An aspartate on a loop of the target offered its carboxylate to the binder's CDR2, beside a strand lined with aromatic and aliphatic side chains. The target was UDP-2,4-diacetamido-2,4,6-trideoxy-beta-L-altropyranose hydrolase from Arcobacteraceae, possibly a single domain of it, and the binder was a nanobody. Every structure described here, like every gain or loss in binding, was a computational estimate rather than a measurement.

The target sequence was: MKKILFRCDSSSTIGLGHVKRCLVLAKRLEEQNKDLHIAFSTLDLKGNINQEILKNGFVIYFLKDTNVNFLNDILKKQGIDFLIIDSYDIDDVFEKNIK

The starting nanobody, numbered sequentially rather than by an antibody scheme, was: QVQLVESGGGLVQAGGSLRLSCAASESTPDISAMGWFRQAPGPEREFVATISFDFGNTYYRNSVKGRFTISRDNAKNTVYLQMNNMKPEDTAVYYCAAWDSRGLFRLNDADYWGQGTQVTVSS

Predicted structure:
Amino acid sequence: MKKILFRCDSSSTIGLGHVKRCLVLAKRLEEQNKDLHIAFSTLDLKGNINQEILKNGFVIYFLKDTNVNFLNDILKKQGIDFLIIDSYDIDDVFEKNIK
Amino acid sequence: QVQLVESGGGLVQAGGSLRLSCAASESTPDISAMGWFRQAPGPEREFVATISFDFGNTYYRNSVKGRFTISRDNAKNTVYLQMNNMKPEDTAVYYCAAWDSRGLFRLNDADYWGQGTQVTVSS
Repeated sequence: MKKILFRCDSSSTIGLGHVKRCLVLAKRLEEQNKDLHIAFSTLDLKGNINQEILKNGFVIYFLKDTNVNFLNDILKKQGIDFLIIDSYDIDDVFEKNIK
Repeated sequence: QVQLVESGGGLVQAGGSLRLSCAASESTPDISAMGWFRQAPGPEREFVATISFDFGNTYYRNSVKGRFTISRDNAKNTVYLQMNNMKPEDTAVYYCAAWDSRGLFRLNDADYWGQGTQVTVSS
């Protein structure tokens, strides 16, 4: 079983588009391969739509902040095979350290 | 060690209501969220509802959203689950759960557990 983690946020200031796009892709991947475990890692921000992630049946691992070490711990401990990121707030250093 | 004490379980007719309470001990470490899970015969323990303490965000299992409401009394370190329009499929042992502020907050497991309270919905 392959484990996929989506990294995206929503809030009253960030908006909802990142999570909505990730949900569309996650549903398409789930339709194409039933042997996937799909999870989301997101901040627990004011005005988020994280409930929509749960509505679609996906697990959430909440982040405390944007420190790359916390995300790396999730990747290792949960045995994540693929990371998909949709955020303008994640800088180049964050992406290089994860991969 | 966090001590969680549930109360309010019992027998209710379908369409009825129950209110669960969970009090956390005063000597507990920092807790960042509290919530409820349930376990019916056969399946694993399943998430029901949580309330996070930073912004008061609430999250619900799809099958209970709109019927169940989680709330918190900050002054008493207590959370409540108001369960309305109950259905026989809501029958389960309900467990209070809590998350340590230093741990991983995820909705498929928790850091601390209560002993459970039986909720039975008759048709």

That aspartate, D44, accepted hydrogen bonds from the binder's S52, N57 and Y59. CDR3 lay along the target strand carrying Y61 and F62, while framework residues reached the target helix at Q51 and K55. Each candidate was made from the running best, initially this starting design, and compared with it.

The first candidate carried Y59F in CDR2 and G103Q in CDR3. With the running best as the baseline, the pair sharply lowered predicted affinity. Y59 had hydrogen-bonded to the target's D44, N48 and N50 while resting against L54 and F62, whereas G103 had only grazed the target's K64. Phenylalanine kept the ring but lacked the hydroxyl, a plausible cost in so polar a spot. No reliable pose emerged, however, and the glutamine may have shared responsibility.

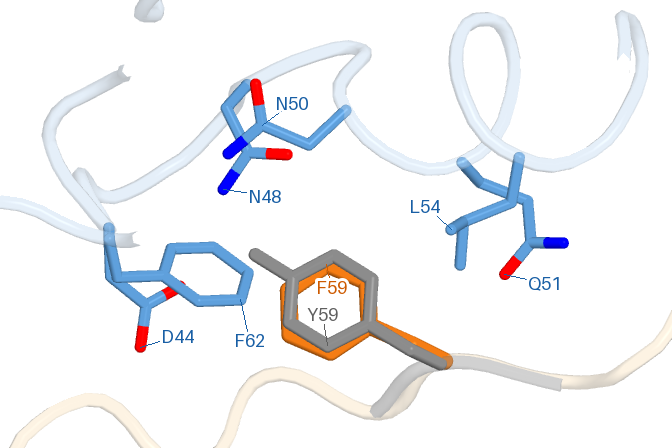
Y59F laid onto the earlier pose near target D44, N48, N50 and F62, with the old side chain gray, the new one orange and target residues blue. Throughout, dashed lines are the polar contacts of just the one model drawn; the text counts only contacts that most of the models share.

Against the target, the form with L104K and F105L, both in CDR3, was predicted to perform far worse than the running best. L104 had nestled against the target's Y61 and I74, and F105 had met the target's F62 through both its ring and a backbone hydrogen bond. The model could not place the variant with confidence. Putting a charge on a hydrophobic patch and removing the neighbouring ring could each have weakened the fit.

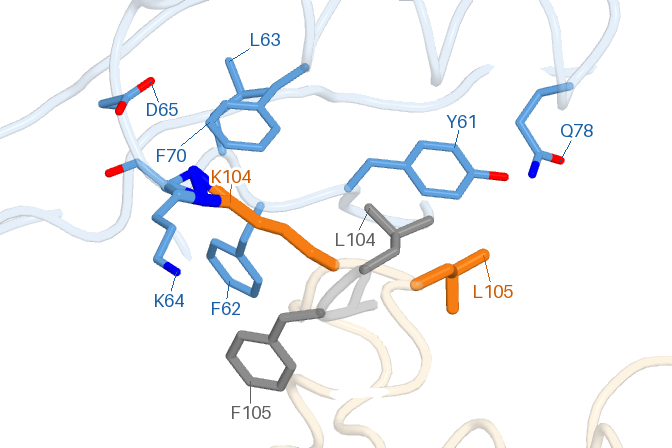
L104K and F105L near target Y61, F62, L63 and F70.

Computed binding strength for the Y59S, S101D and F105H variant seemed far lower than for the running best. Serine was presumably too short to reach the partners of Y59, and histidine offered the target's F62 a smaller, more polar ring. In CDR3, S101 had bonded to the target's K64 through its backbone, so aspartate had no side-chain bond to inherit. Without a dependable pose, these effects could not be separated.

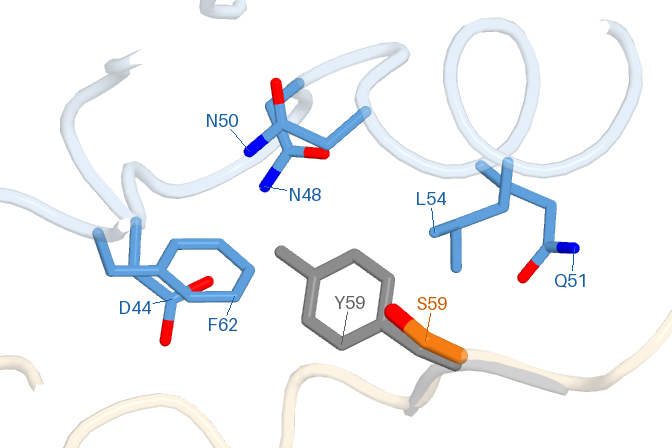
Y59S laid onto the earlier pose, with target D44, N48, N50, L54 and F62.

With N108D in place in CDR3, predicted binding rose, and this candidate became the running best. Asparagine and aspartate alike only brushed the target's V59 and Y61, so the contacts did not explain the gain. The mutation added a negative charge at almost constant size, which may have suited a site bordered by lysines.

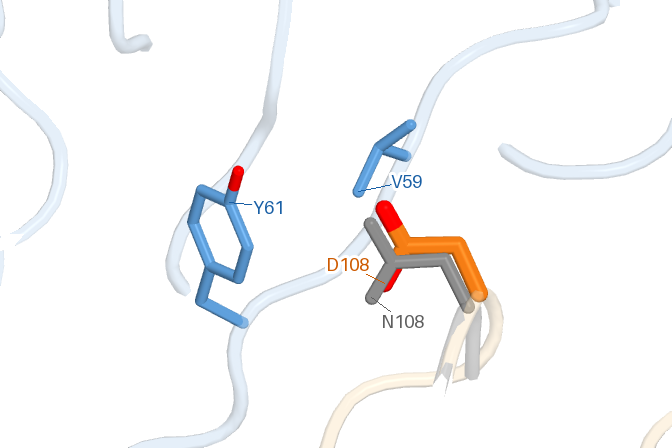
N108D beside target V59 and Y61.

The binder with Y59L and the CDR3 mutation R106K was expected to bind far less avidly than the running best. Leucine lay against the target's N50, Q51, L54 and F62, but the tyrosine's hydrogen bonds to D44, N48 and N50 were gone. Lysine at 106 leaned on the target's Y61 as arginine had. The visible loss was thus at position 59, suggesting that hydrophobic contact could not replace the hydroxyl, although neither mutation was tried alone.

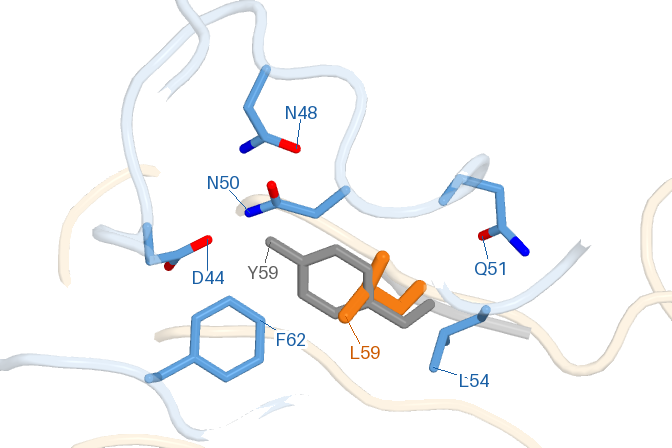
Y59L among target D44, N48, N50, Q51, L54 and F62.

The binder with L104F and F105Y was predicted to outbind the running best, and took its place. F104 kept the leucine's contacts with the target's Y61 and I74 and extended to L63, D73 and K77, bridging strand and helix. Y105 preserved the ring contact and backbone bond with the target's F62. Nearby, the binder's G103 gained a backbone bond to the target's K64 as S101 lost its own, L107 reached the target's I60, and Y59 reached Q51. Fuller coverage by the ring at 104 was a likely explanation, though the gain belonged to the pair.

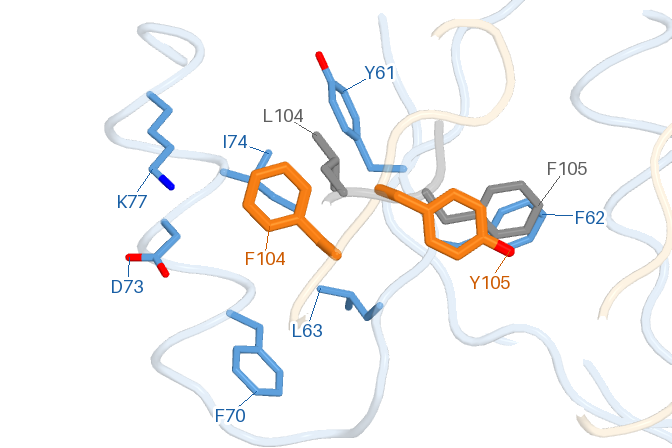
L104F and F105Y with target Y61, F62, L63, D73, I74 and K77.

Taking the running best as the baseline, G103R with D109Y, both in CDR3, greatly lowered computed affinity. The glycine's backbone bond to the target's K64 disappeared, and arginine found no lasting partner. Position 109 stayed clear of the target before and after. The binder's F104 also lost touch with D73 and K77 on the target helix, hinting that the loop had shifted.

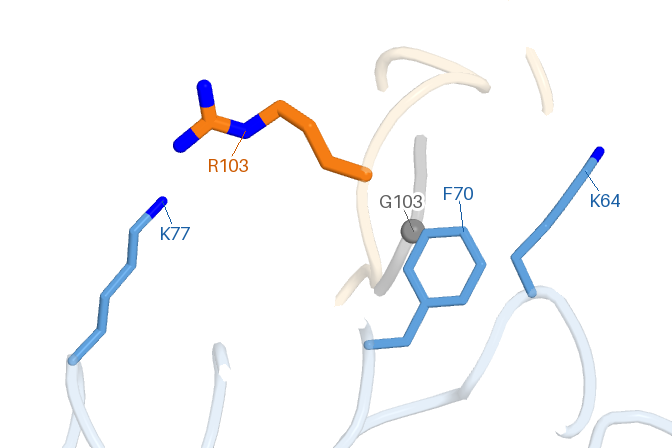
G103R near target K64, F70 and K77.

Against the target, the form with N57G in CDR2 and R102K in CDR3 performed far worse than the running best in the prediction. N57 had bonded to the side chain of the target's D44 and the backbone of D44 and L45; glycine managed only a backbone link to D44. Lysine at 102 gave up the arginine's faint contact with the target's K64. The binder's D54 gained a salt bridge to K64, but its Y59 lost the bond to the target's N48, and its N62 let go of K55. Disruption of the polar network around D44 seemed the likelier cause.

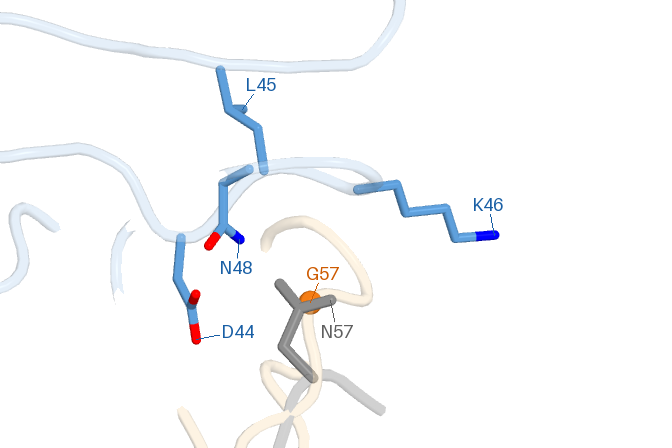
N57G beside target D44, L45, K46 and N48.

Predicted binding strength for the variant with G103R alone seemed lower than for the running best. This time arginine kept the backbone bond to the target's K64, lay against F70 and formed a salt bridge with D73, while the binder's L107 lost contact with the target's I60. The new contacts may not have repaid the cost of replacing a flexible glycine in this loop. The milder decline also suggested that D109Y had contributed to the earlier one.

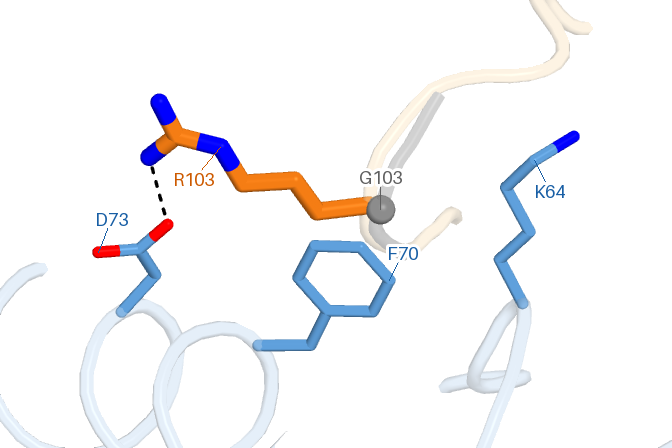
G103R with target K64, F70 and D73.

With S52N in CDR2 and F104L in place, modelled binding fell steeply, and no trustworthy pose was found. S52 had hydrogen-bonded to the target's D44, and F104 had spanned the surface from the target's Y61 to K77. Returning to leucine presumably gave up part of that surface. Yet the starting design had docked with leucine there, so crowding of D44 by the larger asparagine was also a possibility.

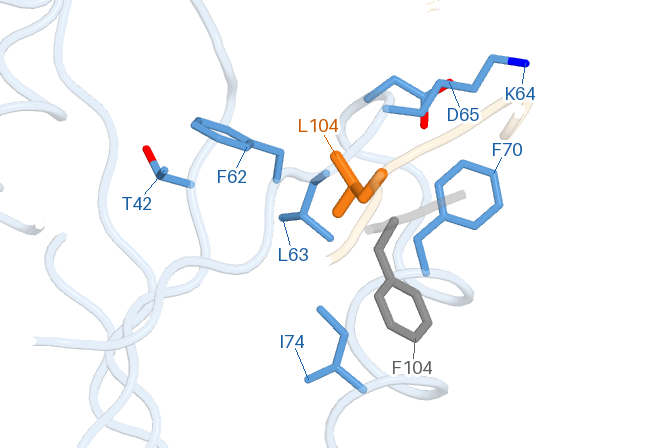
F104L laid onto the earlier pose, near target F62, L63, F70 and I74.

The binder with F104Y was expected to bind more avidly than the running best, and the mutation was carried forward. The ring stayed against the target's Y61, L63, D73 and I74, exchanged K77 for F70, and now hydrogen-bonded to D73. Tyrosine appeared well matched to a hydrophobic patch with an acidic rim, since its ring could cover the patch while its hydroxyl met the carboxylate.

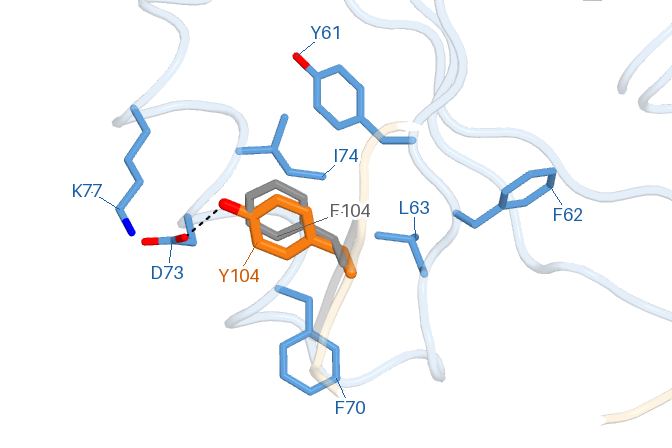
F104Y with target Y61, L63, F70, D73, I74 and K77.

The binder with N57R was computed to underperform the running best by a wide margin. Arginine touched the target's D44 and L45 but made none of the asparagine's hydrogen bonds, nor a salt bridge. The binder's S52 also lost its bond to D44, and its F55 came away from the target's L45 and K46. This loop apparently called for a short, precisely placed amide more than for an opposite charge.

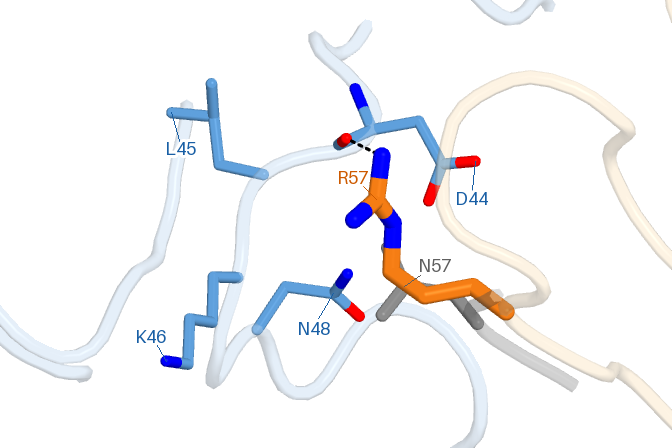
N57R beside target D44, L45, K46 and N48.

Relative to the running best, S32G in CDR1, F55H in CDR2 and G103R together raised predicted affinity, and all were kept. Position 32 had no persistent target contact in either form, and H55 rested on the target's L45 and K46 as phenylalanine had. R103 retained the backbone bond to the target's K64 and added contact with F70 and a salt bridge to D73. Because G103R had made similar contacts yet lost ground when tried alone, the salt bridge could not simply take the credit. The accompanying mutations, or the tyrosine now at 104, may have changed the balance.

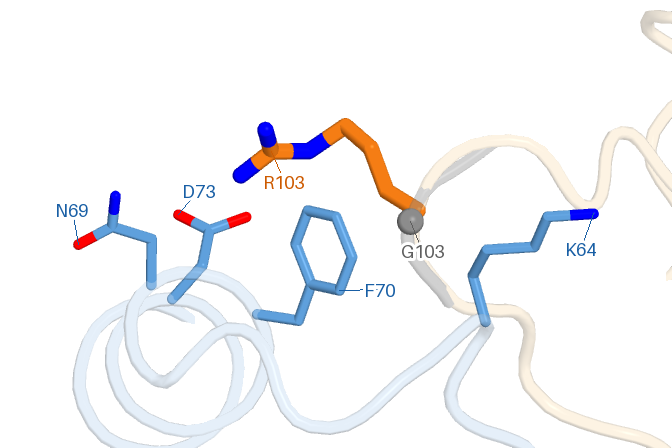
G103R with target K64, N69, F70 and D73.

Against the target, the Y59D, S101R and R106N form was predicted to perform much worse than the running best. Y59D removed the ring and brought a negative charge toward the target's D44, a likely source of repulsion. S101 had scarcely reached the target's K64, which arginine would have faced with a like charge, and R106N shortened a side chain that had covered the target's V59 and Y61. The pose was too uncertain to show which mattered most.

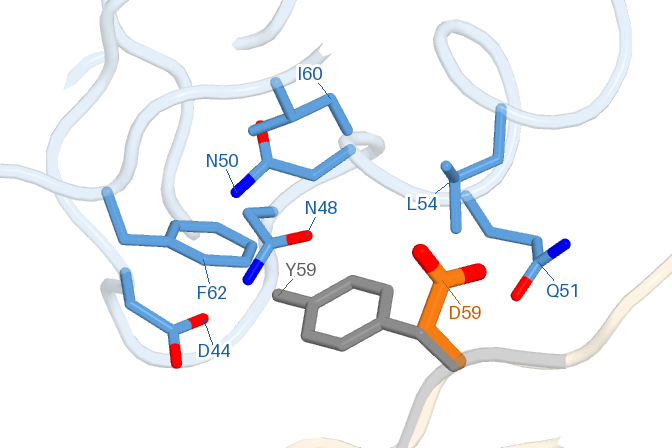
Y59D laid onto the earlier pose, among target D44, N48, N50, Q51 and F62.

Modelled binding strength for the H55E, N57H and Y59R variant seemed far below that of the running best. These CDR2 mutations replaced the ring lying on the target's L45 and K46, the amide bonded to D44 and L45, and the phenol bonded to D44, N48 and N50. No credible pose resulted. Charges that looked complementary to K46 and D44 apparently could not make up for the original shapes and hydrogen bonds.

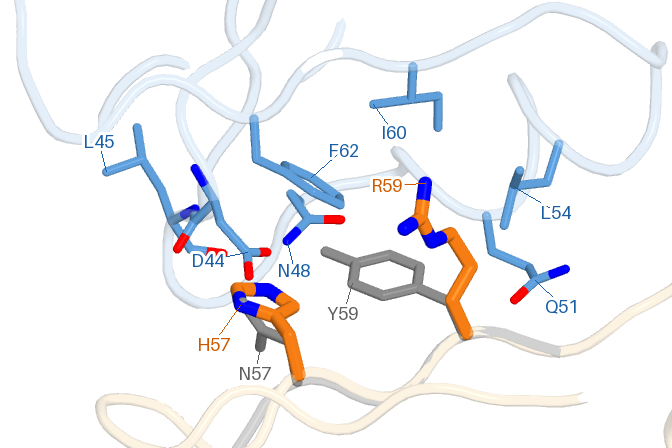
Y59R and N57H laid onto the earlier pose, with target D44, L45, N48 and F62.

With D108F in place, predicted binding fell heavily. Aspartate had only skimmed the target's V59, whereas phenylalanine settled against the target's L54, so no important lost contact accounted for the decline. Taken with N108D, the result suggested that a small acidic residue helped indirectly, perhaps through electrostatics or the shape of CDR3.

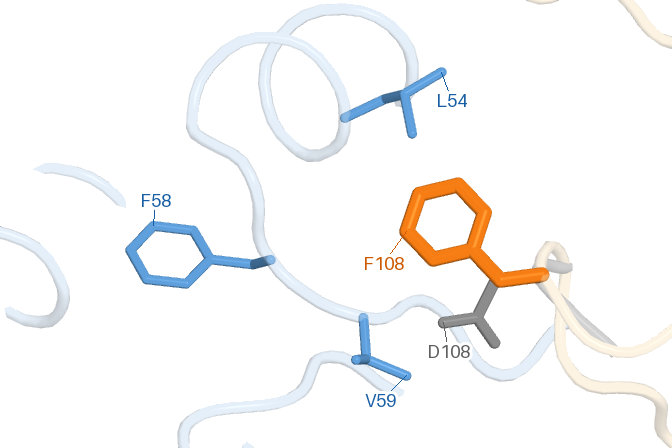
D108F near target L54, F58 and V59.

The binder with R106Y was expected to bind much less avidly than the running best, which therefore stood. Tyrosine kept contact with the target's Y61 but not V59. The binder's R103 lost its backbone bond to the target's K64 and its contact with F70, and Y59 slipped from the target's Q51. New bonds from the binder's S101 to K64 and Y105 to D44 did not compensate, and the rigid ring may have displaced CDR3.

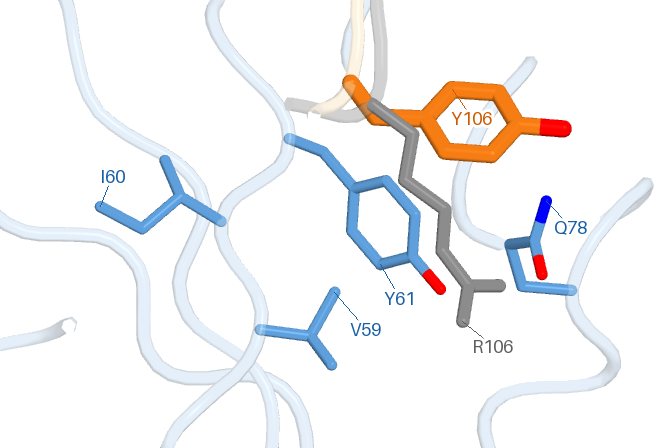
R106Y beside target V59, I60, Y61 and Q78.

The best design overall differed from the start by S32G, F55H, G103R, L104Y, F105Y and N108D. It had a confidently modelled interface and was predicted to bind far better than the starting nanobody.

Its sequence was: QVQLVESGGGLVQAGGSLRLSCAASESTPDIGAMGWFRQAPGPEREFVATISFDHGNTYYRNSVKGRFTISRDNAKNTVYLQMNNMKPEDTAVYYCAAWDSRRYYRLDDADYWGQGTQVTVSS

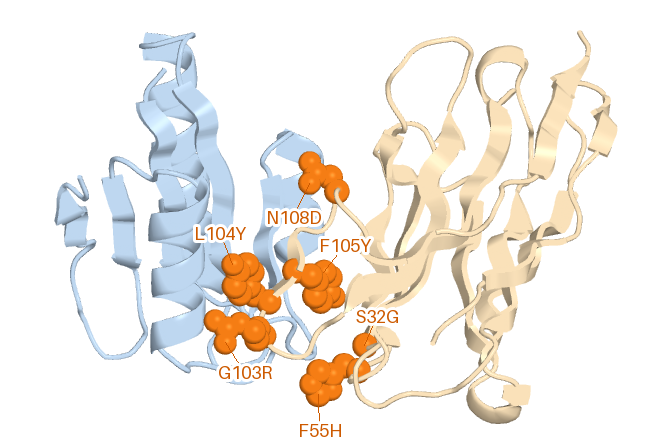
The whole final complex, with the target pale blue, the binder pale orange and side chains that differ from the start as orange spheres.

Around the target's D44, the predictions favored keeping the binder's hydrogen-bonding set: a small hydroxyl at 52, a short amide at 57 and a tyrosine at 59. Every candidate that altered one of these fared much worse, although only N57R was tested alone. Along the target strand, they favored a CDR3 held by backbone bonds to I60, F62 and K64, with an aromatic ring at 105 over F62, arginine at 106 across V59 and Y61, and leucine at 107 against L54 and I60.

The clearest opportunity lay between that strand and the helix bearing F70, D73 and I74, where tyrosine at binder position 104 supplied both a broad ring and a hydrogen-bond donor. Aspartate was preferred at 108, while arginine at 103 appeared in an improved design only alongside other changes. The predictions argued against bulky aromatics at 106 or 108, and against trading a well-placed hydrogen bond near the target's D44 for a merely complementary charge.